Designing a minibinder for a ubiquitin-conjugating enzyme family protein

The target, a ubiquitin-conjugating enzyme family protein from Trichomonas vaginalis: MNAKRIQMEFKSLNEKSPGRATAEFVEDNINNWNISFPGPAGTPYEGFRIKLHLTLPAKYPHQAPDVRFSPPIFHPNVDENGDICWGEDHYKASMHILDIVQIIIDMLKNPNIEKVRDMEAGKLYAENRPQFDKIVKQKLASTHSKL

The starting binder, 87 residues long: DKKKIIKIVRSVYKFIKQLKKNGFFGDRVVFFVFVFVREKARKNKLSPRTKRRLLRRVKRVLRKRAGDTKENRELMKKLEKKVLKDS

Backbone model:
Amino acid sequence: MNAKRIQMEFKSLNEKSPGRATAEFVEDNINNWNISFPGPAGTPYEGFRIKLHLTLPAKYPHQAPDVRFSPPIFHPNVDENGDICWGEDHYKASMHILDIVQIIIDMLKNPNIEKVRDMEAGKLYAENRPQFDKIVKQKLASTHSKL
Amino acid sequence: DKKKIIKIVRSVYKFIKQLKKNGFFGDRVVFFVFVFVREKARKNKLSPRTKRRLLRRVKRVLRKRAGDTKENRELMKKLEKKVLKDS
């Protein structure tokens, strides 16, 4: 594990993140981070503080971190457990956690219709945006803190 | 509250062991212990007086376990100010 890199990334995320993301440890564990950020403007996630749980593998940064929404959200690329299809197959060791968070923020704005993990969310996003938005907001209201 | 301070300090010892097991030493232990303590102080809603008492004990632990160097003492002074500003 590269301690210098992990310190640099923790500082960068808390000081320079787009959308004012913040990080803190889960269960007093340096390898488990809670990352939160405001839901992007112009999306049904707006007005809520969205939460990611990130786990650093022993070989980080040579292996991608595990990232999930915790609590889960309603989104075409996110399954019922909060697991995300954010493009892990293109991960490179040069990518920082902040880059991954930005990819996920961008995914909230623009779902990838080719990598659907929730079929109901994918269908509604494609065919009935008002209903999609309604379900997103209903789920967030029950599981997330408003801004 | 003395009970909250003792509990947090006990957790600091455990966290330092975890940091060292993961290859963190010296000033990086100081850095992450202060992040940890800042979180604990926030979650426990510690008063400024209690924060100062906690930080005195945390600094003592860090001198023993992360090293009593000029660099670490200066870093602890800087990070301590951030914890005290959280109110």

The site on the target combines a helical stretch bearing A3, K4, I6, Q7, F10 and K11, a strand bearing E24 and F25, and loop residues M1 and D28 to N31. The binder meets it with its first two helices and the loop between them.

All structures and binding effects here are computed predictions, not measurements. Each variant is built on the template, meaning the best design so far, and is compared with it.

1. Does the variant with R to F at position 28 gain or lose affinity? It is predicted to lose a great deal. In the binder's second helix, R28 lies against target A3, K4 and Q7 and hydrogen-bonds to Q7. Phenylalanine cannot make that bond, which may matter in this template, but the variant has no reliable bound structure to inspect. R28 stays.

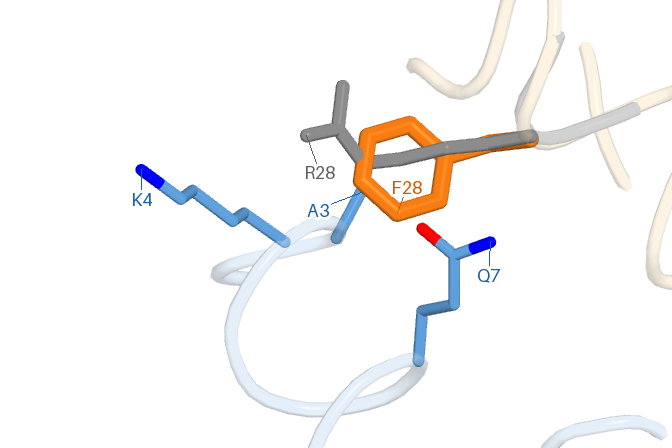
R to F at position 28, overlaid on the template's pose near target A3, K4 and Q7, with the old side chain gray, the new one orange and target residues blue. Only one of the repeated predictions is pictured each time, with dashes for its possible hydrogen bonds; the discussion ignores those that don't recur across predictions.

2. How does F to L at position 36 affect recognition of the target? Predicted recognition improves. Both side chains reach from the second helix to target D28, so the contacts alone do not explain the gain. Perhaps the smaller leucine fits more easily beside that loop. L36 enters the template.

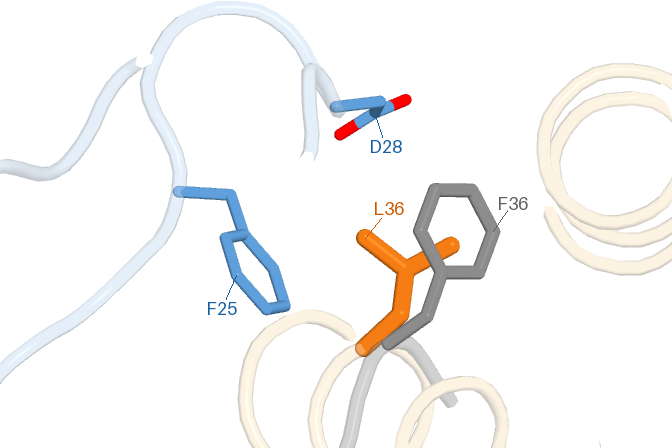
F to L at position 36, with target F25 and D28.

3. With L36 in place, what is the call on R to F at position 28: keep, cut or indifferent? Cut; predicted binding worsens sharply. Arginine's packing and its hydrogen bond to target Q7 again give way to a binder that cannot be placed with confidence.

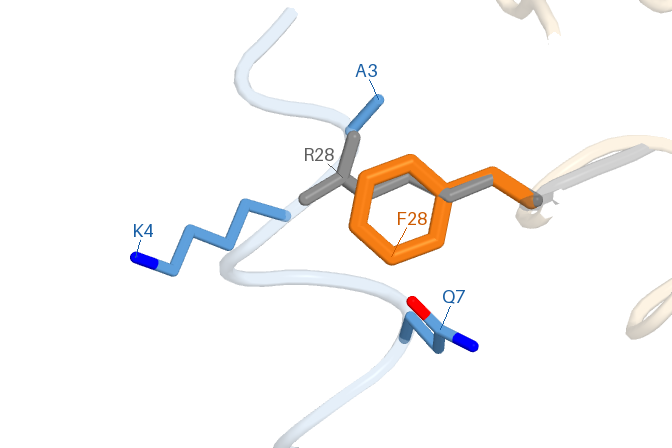
R to F at position 28, overlaid on the template's pose near target A3, K4 and Q7.

4. Does F to M at position 24 raise binding? It doesn't; it lowers predicted binding. From the binder's loop, F24 touches target M1, A3, I6 and I30, whereas methionine retains only A3. The flexible chain apparently covers this hydrophobic patch less well than the ring, so F24 stays.

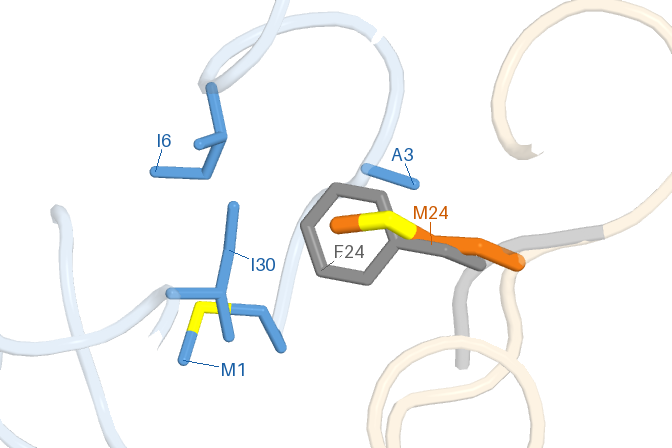
F to M at position 24, with target M1, A3, I6 and I30.

5. Does F to E at position 25 make the binder less effective? Yes, it is predicted to bind less well, and the substitution is dropped. Neither residue at this binder loop position makes lasting contact with the target, so contacts offer no explanation. An indirect effect on the loop's shape is possible.

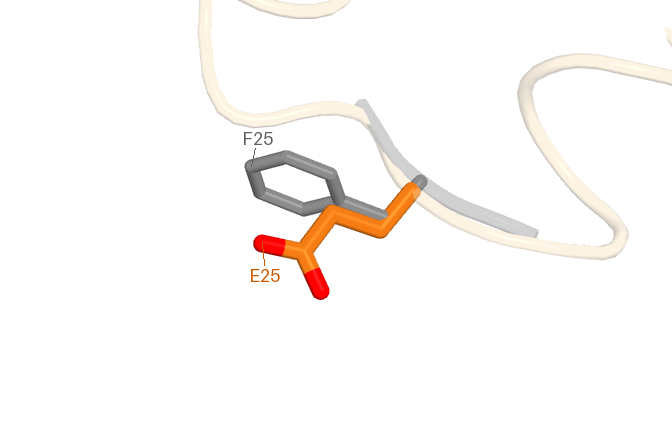
F to E at binder position 25, with no target residue near enough to draw.

6. Is affinity gained or lost with N to V at position 22? Predicted affinity is lost. In the binder's first helix, N22 rests on target I30 and hydrogen-bonds to target N31. Valine only grazes target M1 and I30, and its lack of a polar group probably accounts for part of the loss. The template keeps N22.

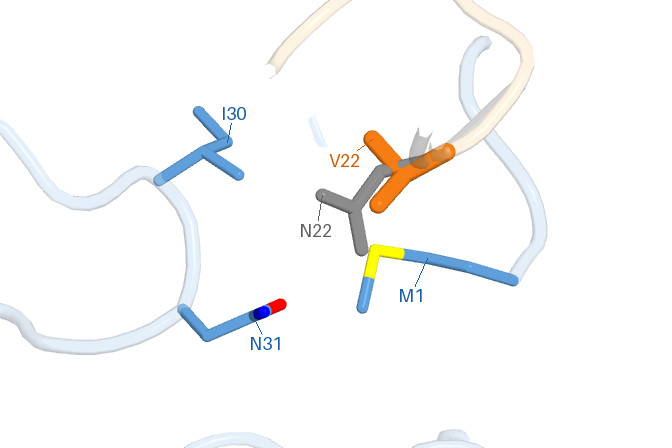
N to V at position 22, with target M1, I30 and N31.

7. What happens to recognition with F to H at position 31, V to Y at position 35 and E to W at position 39 together? Predicted recognition suffers badly. Along the template's second helix, F31 contacts target Q7, F10 and K11, V35 contacts target F10 and F25, and E39 hydrogen-bonds to the backbone of target F25. No dependable complex emerges for the variant, which is discarded. Added bulk may crowd the interface, but no single substitution can be blamed.

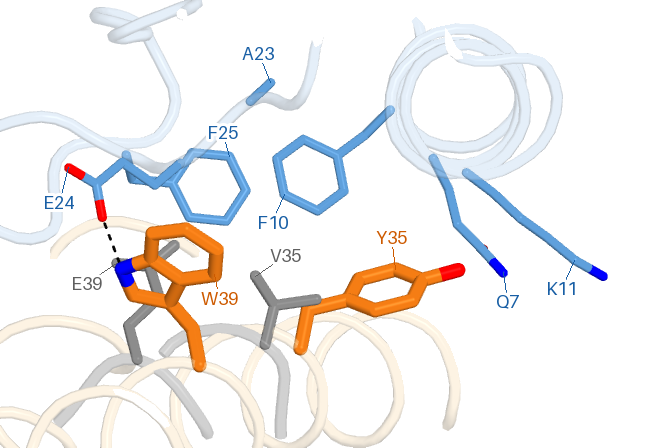
E to W at position 39 and V to Y at position 35, with target residues including F10, E24 and F25.

8. Is F to H at position 15 one to keep, cut or treat as indifferent? Cut; modelled binding is far worse. F15, in the binder's first helix, sits against target F25, D28 and I30. With histidine the binder's placement becomes uncertain, suggesting that a smaller, more polar ring is a poor partner for target F25 and I30.

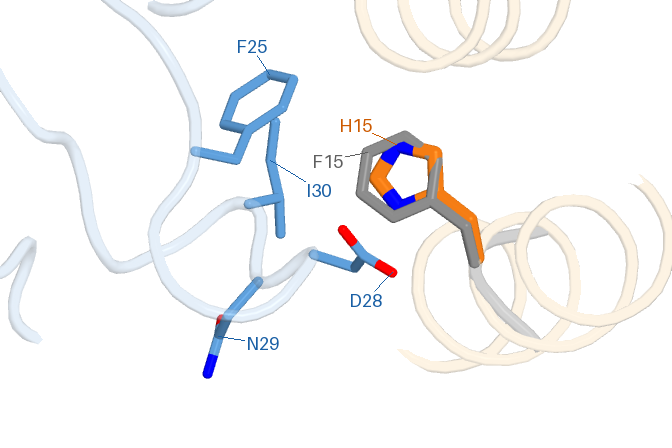
F to H at position 15, overlaid on the template's pose near target F25, D28, N29 and I30.

9. Does F to N at position 31 strengthen binding? It doesn't; predicted binding falls steeply. Binder F31 lies across target Q7, F10 and K11, a surface that short, polar asparagine probably cannot cover. The variant finds no convincing bound arrangement, and F31 stays.

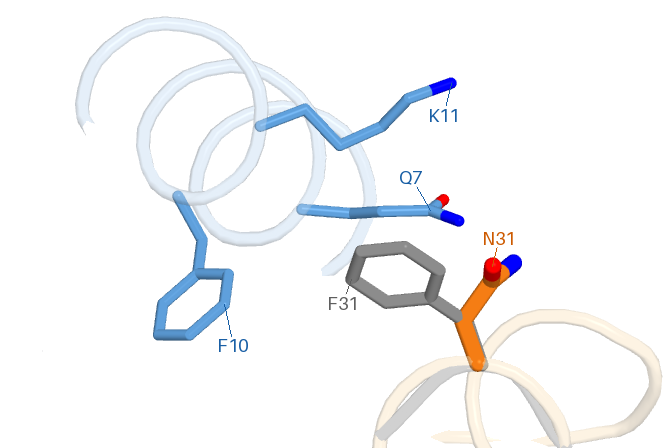
F to N at position 31, overlaid on the template's pose near target Q7, F10 and K11.

10. Does F to W at position 24 leave the binder less effective? Yes, far less, by prediction. Phenylalanine fits against target M1, A3, I6 and I30, while tryptophan yields no trustworthy complex. Since methionine also loses, this patch seems to select for shape as well as hydrophobicity. The template is unchanged.

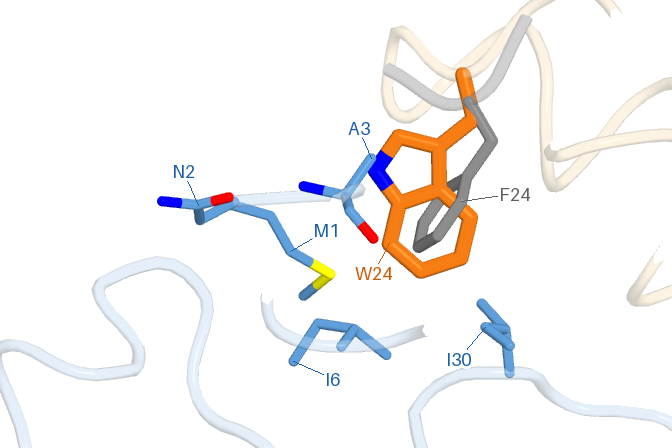
F to W at position 24, overlaid on the template's pose near target M1, A3, I6 and I30.

11. Does F to S at position 15 gain or lose affinity? A large loss is predicted. Serine has little surface to replace the ring's contacts with target F25, D28 and I30, and the bound position is left unresolved. Together with histidine, it suggests a need for a large nonpolar side chain here. F15 stays.

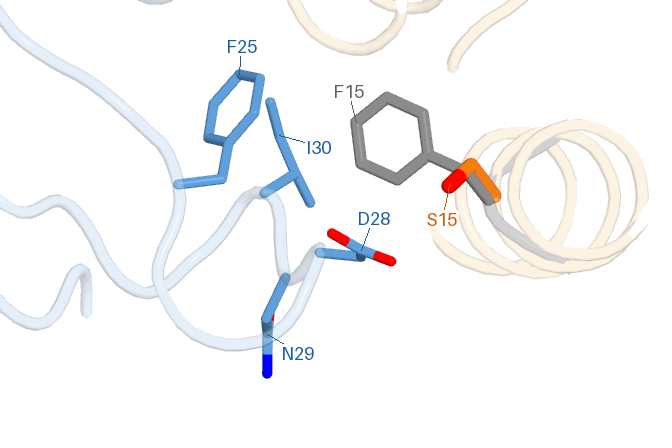
F to S at position 15, overlaid on the template's pose near target F25, D28, N29 and I30.

12. How does recognition respond to V to A at position 35? It is predicted to improve. Alanine keeps valine's contacts with target F10 and F25. Elsewhere, binder L36 now reaches target F25, and K82 in the binder's fourth helix forms a salt bridge with target E15. The smaller side chain may let the binder settle closer. A35 joins the template.

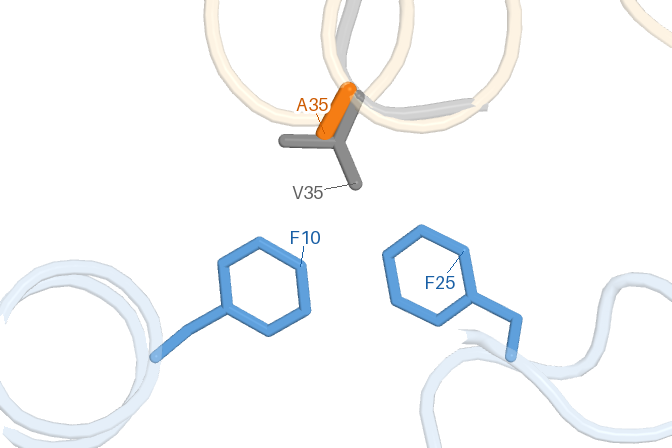
V to A at position 35, with target F10 and F25.

13. On this template, is F to M at position 24 a keep, a cut or indifferent? Cut; computed binding worsens greatly. F24 still spans target M1, A3, I6 and I30, and this time the methionine variant cannot be reliably positioned at all. The ring appears to remain important with A35 present.

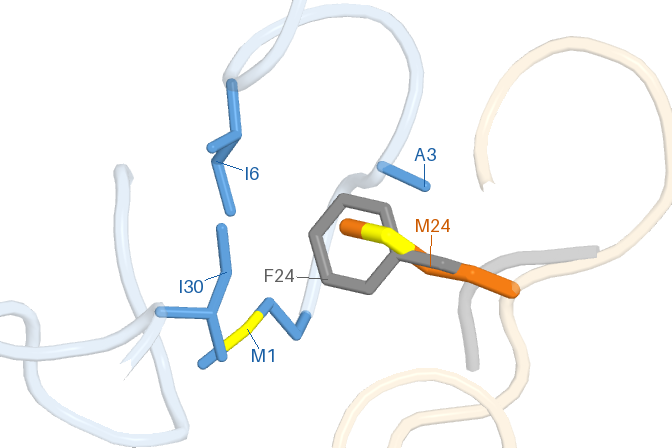
F to M at position 24, overlaid on the template's pose near target M1, A3, I6 and I30.

14. On the same template, does R to F at position 28 raise binding? It does, in the prediction. Phenylalanine lies against target A3, K4 and Q7 as arginine does, though without the hydrogen bond. Only A35 distinguishes this design from variant 3, so the effect depends on position 35. Perhaps altered seating lets the ring's nonpolar packing outweigh the lost bond. F28 is carried forward.

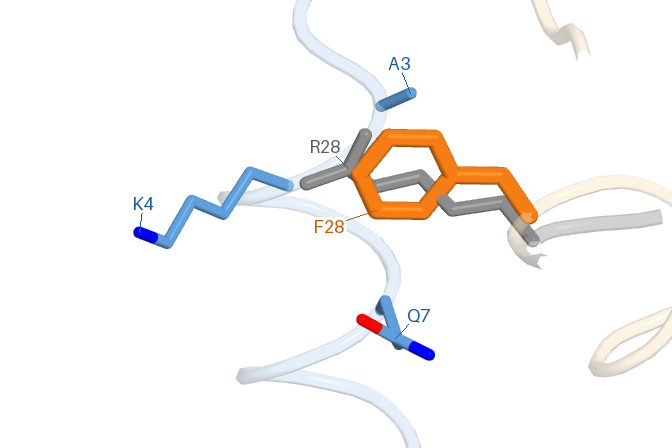
R to F at position 28, with target A3, K4 and Q7.

15. Do F to I at position 15, L to Y at position 19 and E to W at position 39 make the binder less effective? Yes, it is expected to bind much less well. In the template, F15 and L19 both touch target I30, and E39 lies along target E24 and F25. The variant gives no credible complex and is dropped. Both patches may be disturbed, but the three effects cannot be separated.

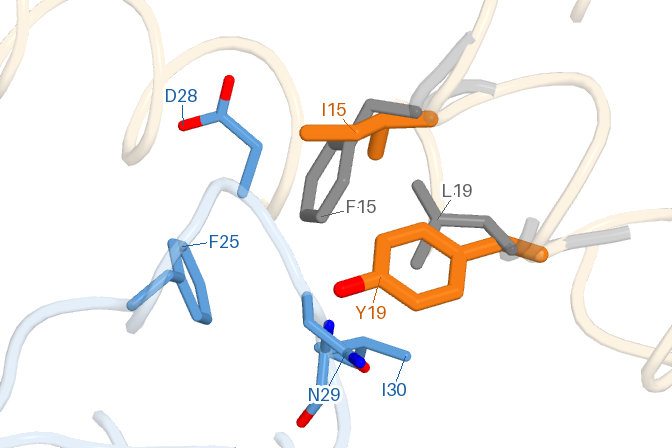
F to I at position 15 and L to Y at position 19, overlaid on the template's pose near target F25, D28, N29 and I30.

16. Does the variant with S to A at position 11, K to E at position 21 and E to Q at position 39 gain or lose affinity? It gains predicted affinity. In the first helix, position 11 only brushes target D28 before and after, and position 21 has no persistent target contact. Q39 keeps the contact with target E24 and the hydrogen bond to the backbone of target F25, while removing a negative charge beside E24. Relief of that repulsion is a plausible cause, though no variant isolates it. All three substitutions are kept.

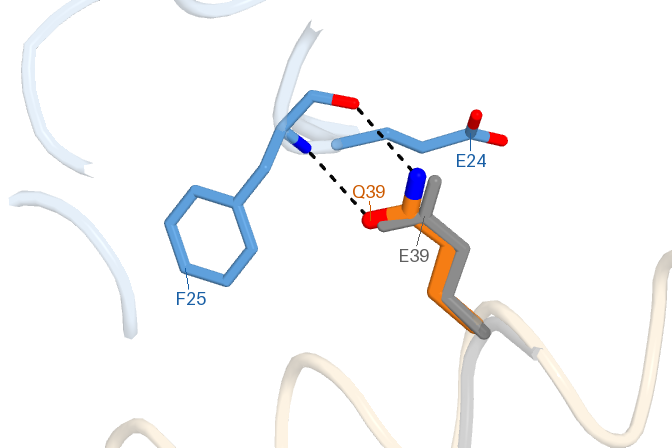
E to Q at position 39, with target E24 and F25.

The best design is variant 16, which carries A11, E21, F28, A35, L36 and Q39 and is predicted to bind far better than the starting binder.

Its sequence: DKKKIIKIVRAVYKFIKQLKENGFFGDFVVFFVFALVRQKARKNKLSPRTKRRLLRRVKRVLRKRAGDTKENRELMKKLEKKVLKDS

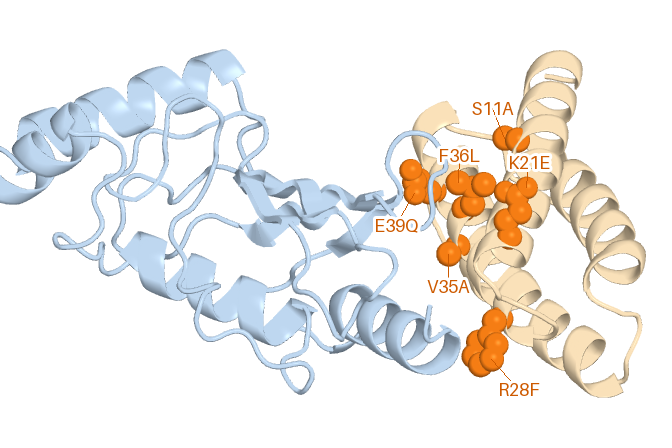
The whole final complex, with the target pale blue, the binder pale orange and side chains that differ from the start shown as orange spheres.

What does this target want from a binder? The predictions favor a broad nonpolar face. Binder F15 and L19 cover target I30, binder F24 covers target M1, A3 and I30, and binder F31 and F32 meet target Q7 and F10. Among these larger residues, smaller ones do better at two positions: alanine at 35 and leucine at 36, both against target F25. Phenylalanine at 28 is favored only once A35 is present.

Around that face, the predictions favor polar partners: binder N22 for target N31, and probably neutral Q39 beside target E24. In the final model, binder Q18 hydrogen-bonds to the backbone of target D28 and I30, and binder K40, K43 and K82 pair with target D28, E24 and E15, respectively. These four binder residues, like L19 and F32, are never varied alone, so their value is inferred from contacts.

The predictions argue against polar replacements at binder positions 15 and 31, methionine or tryptophan at 24, valine at 22 and glutamate at 25. Bulky aromatics at 19, 35 and 39 are also suspect, although they appear only in combinations.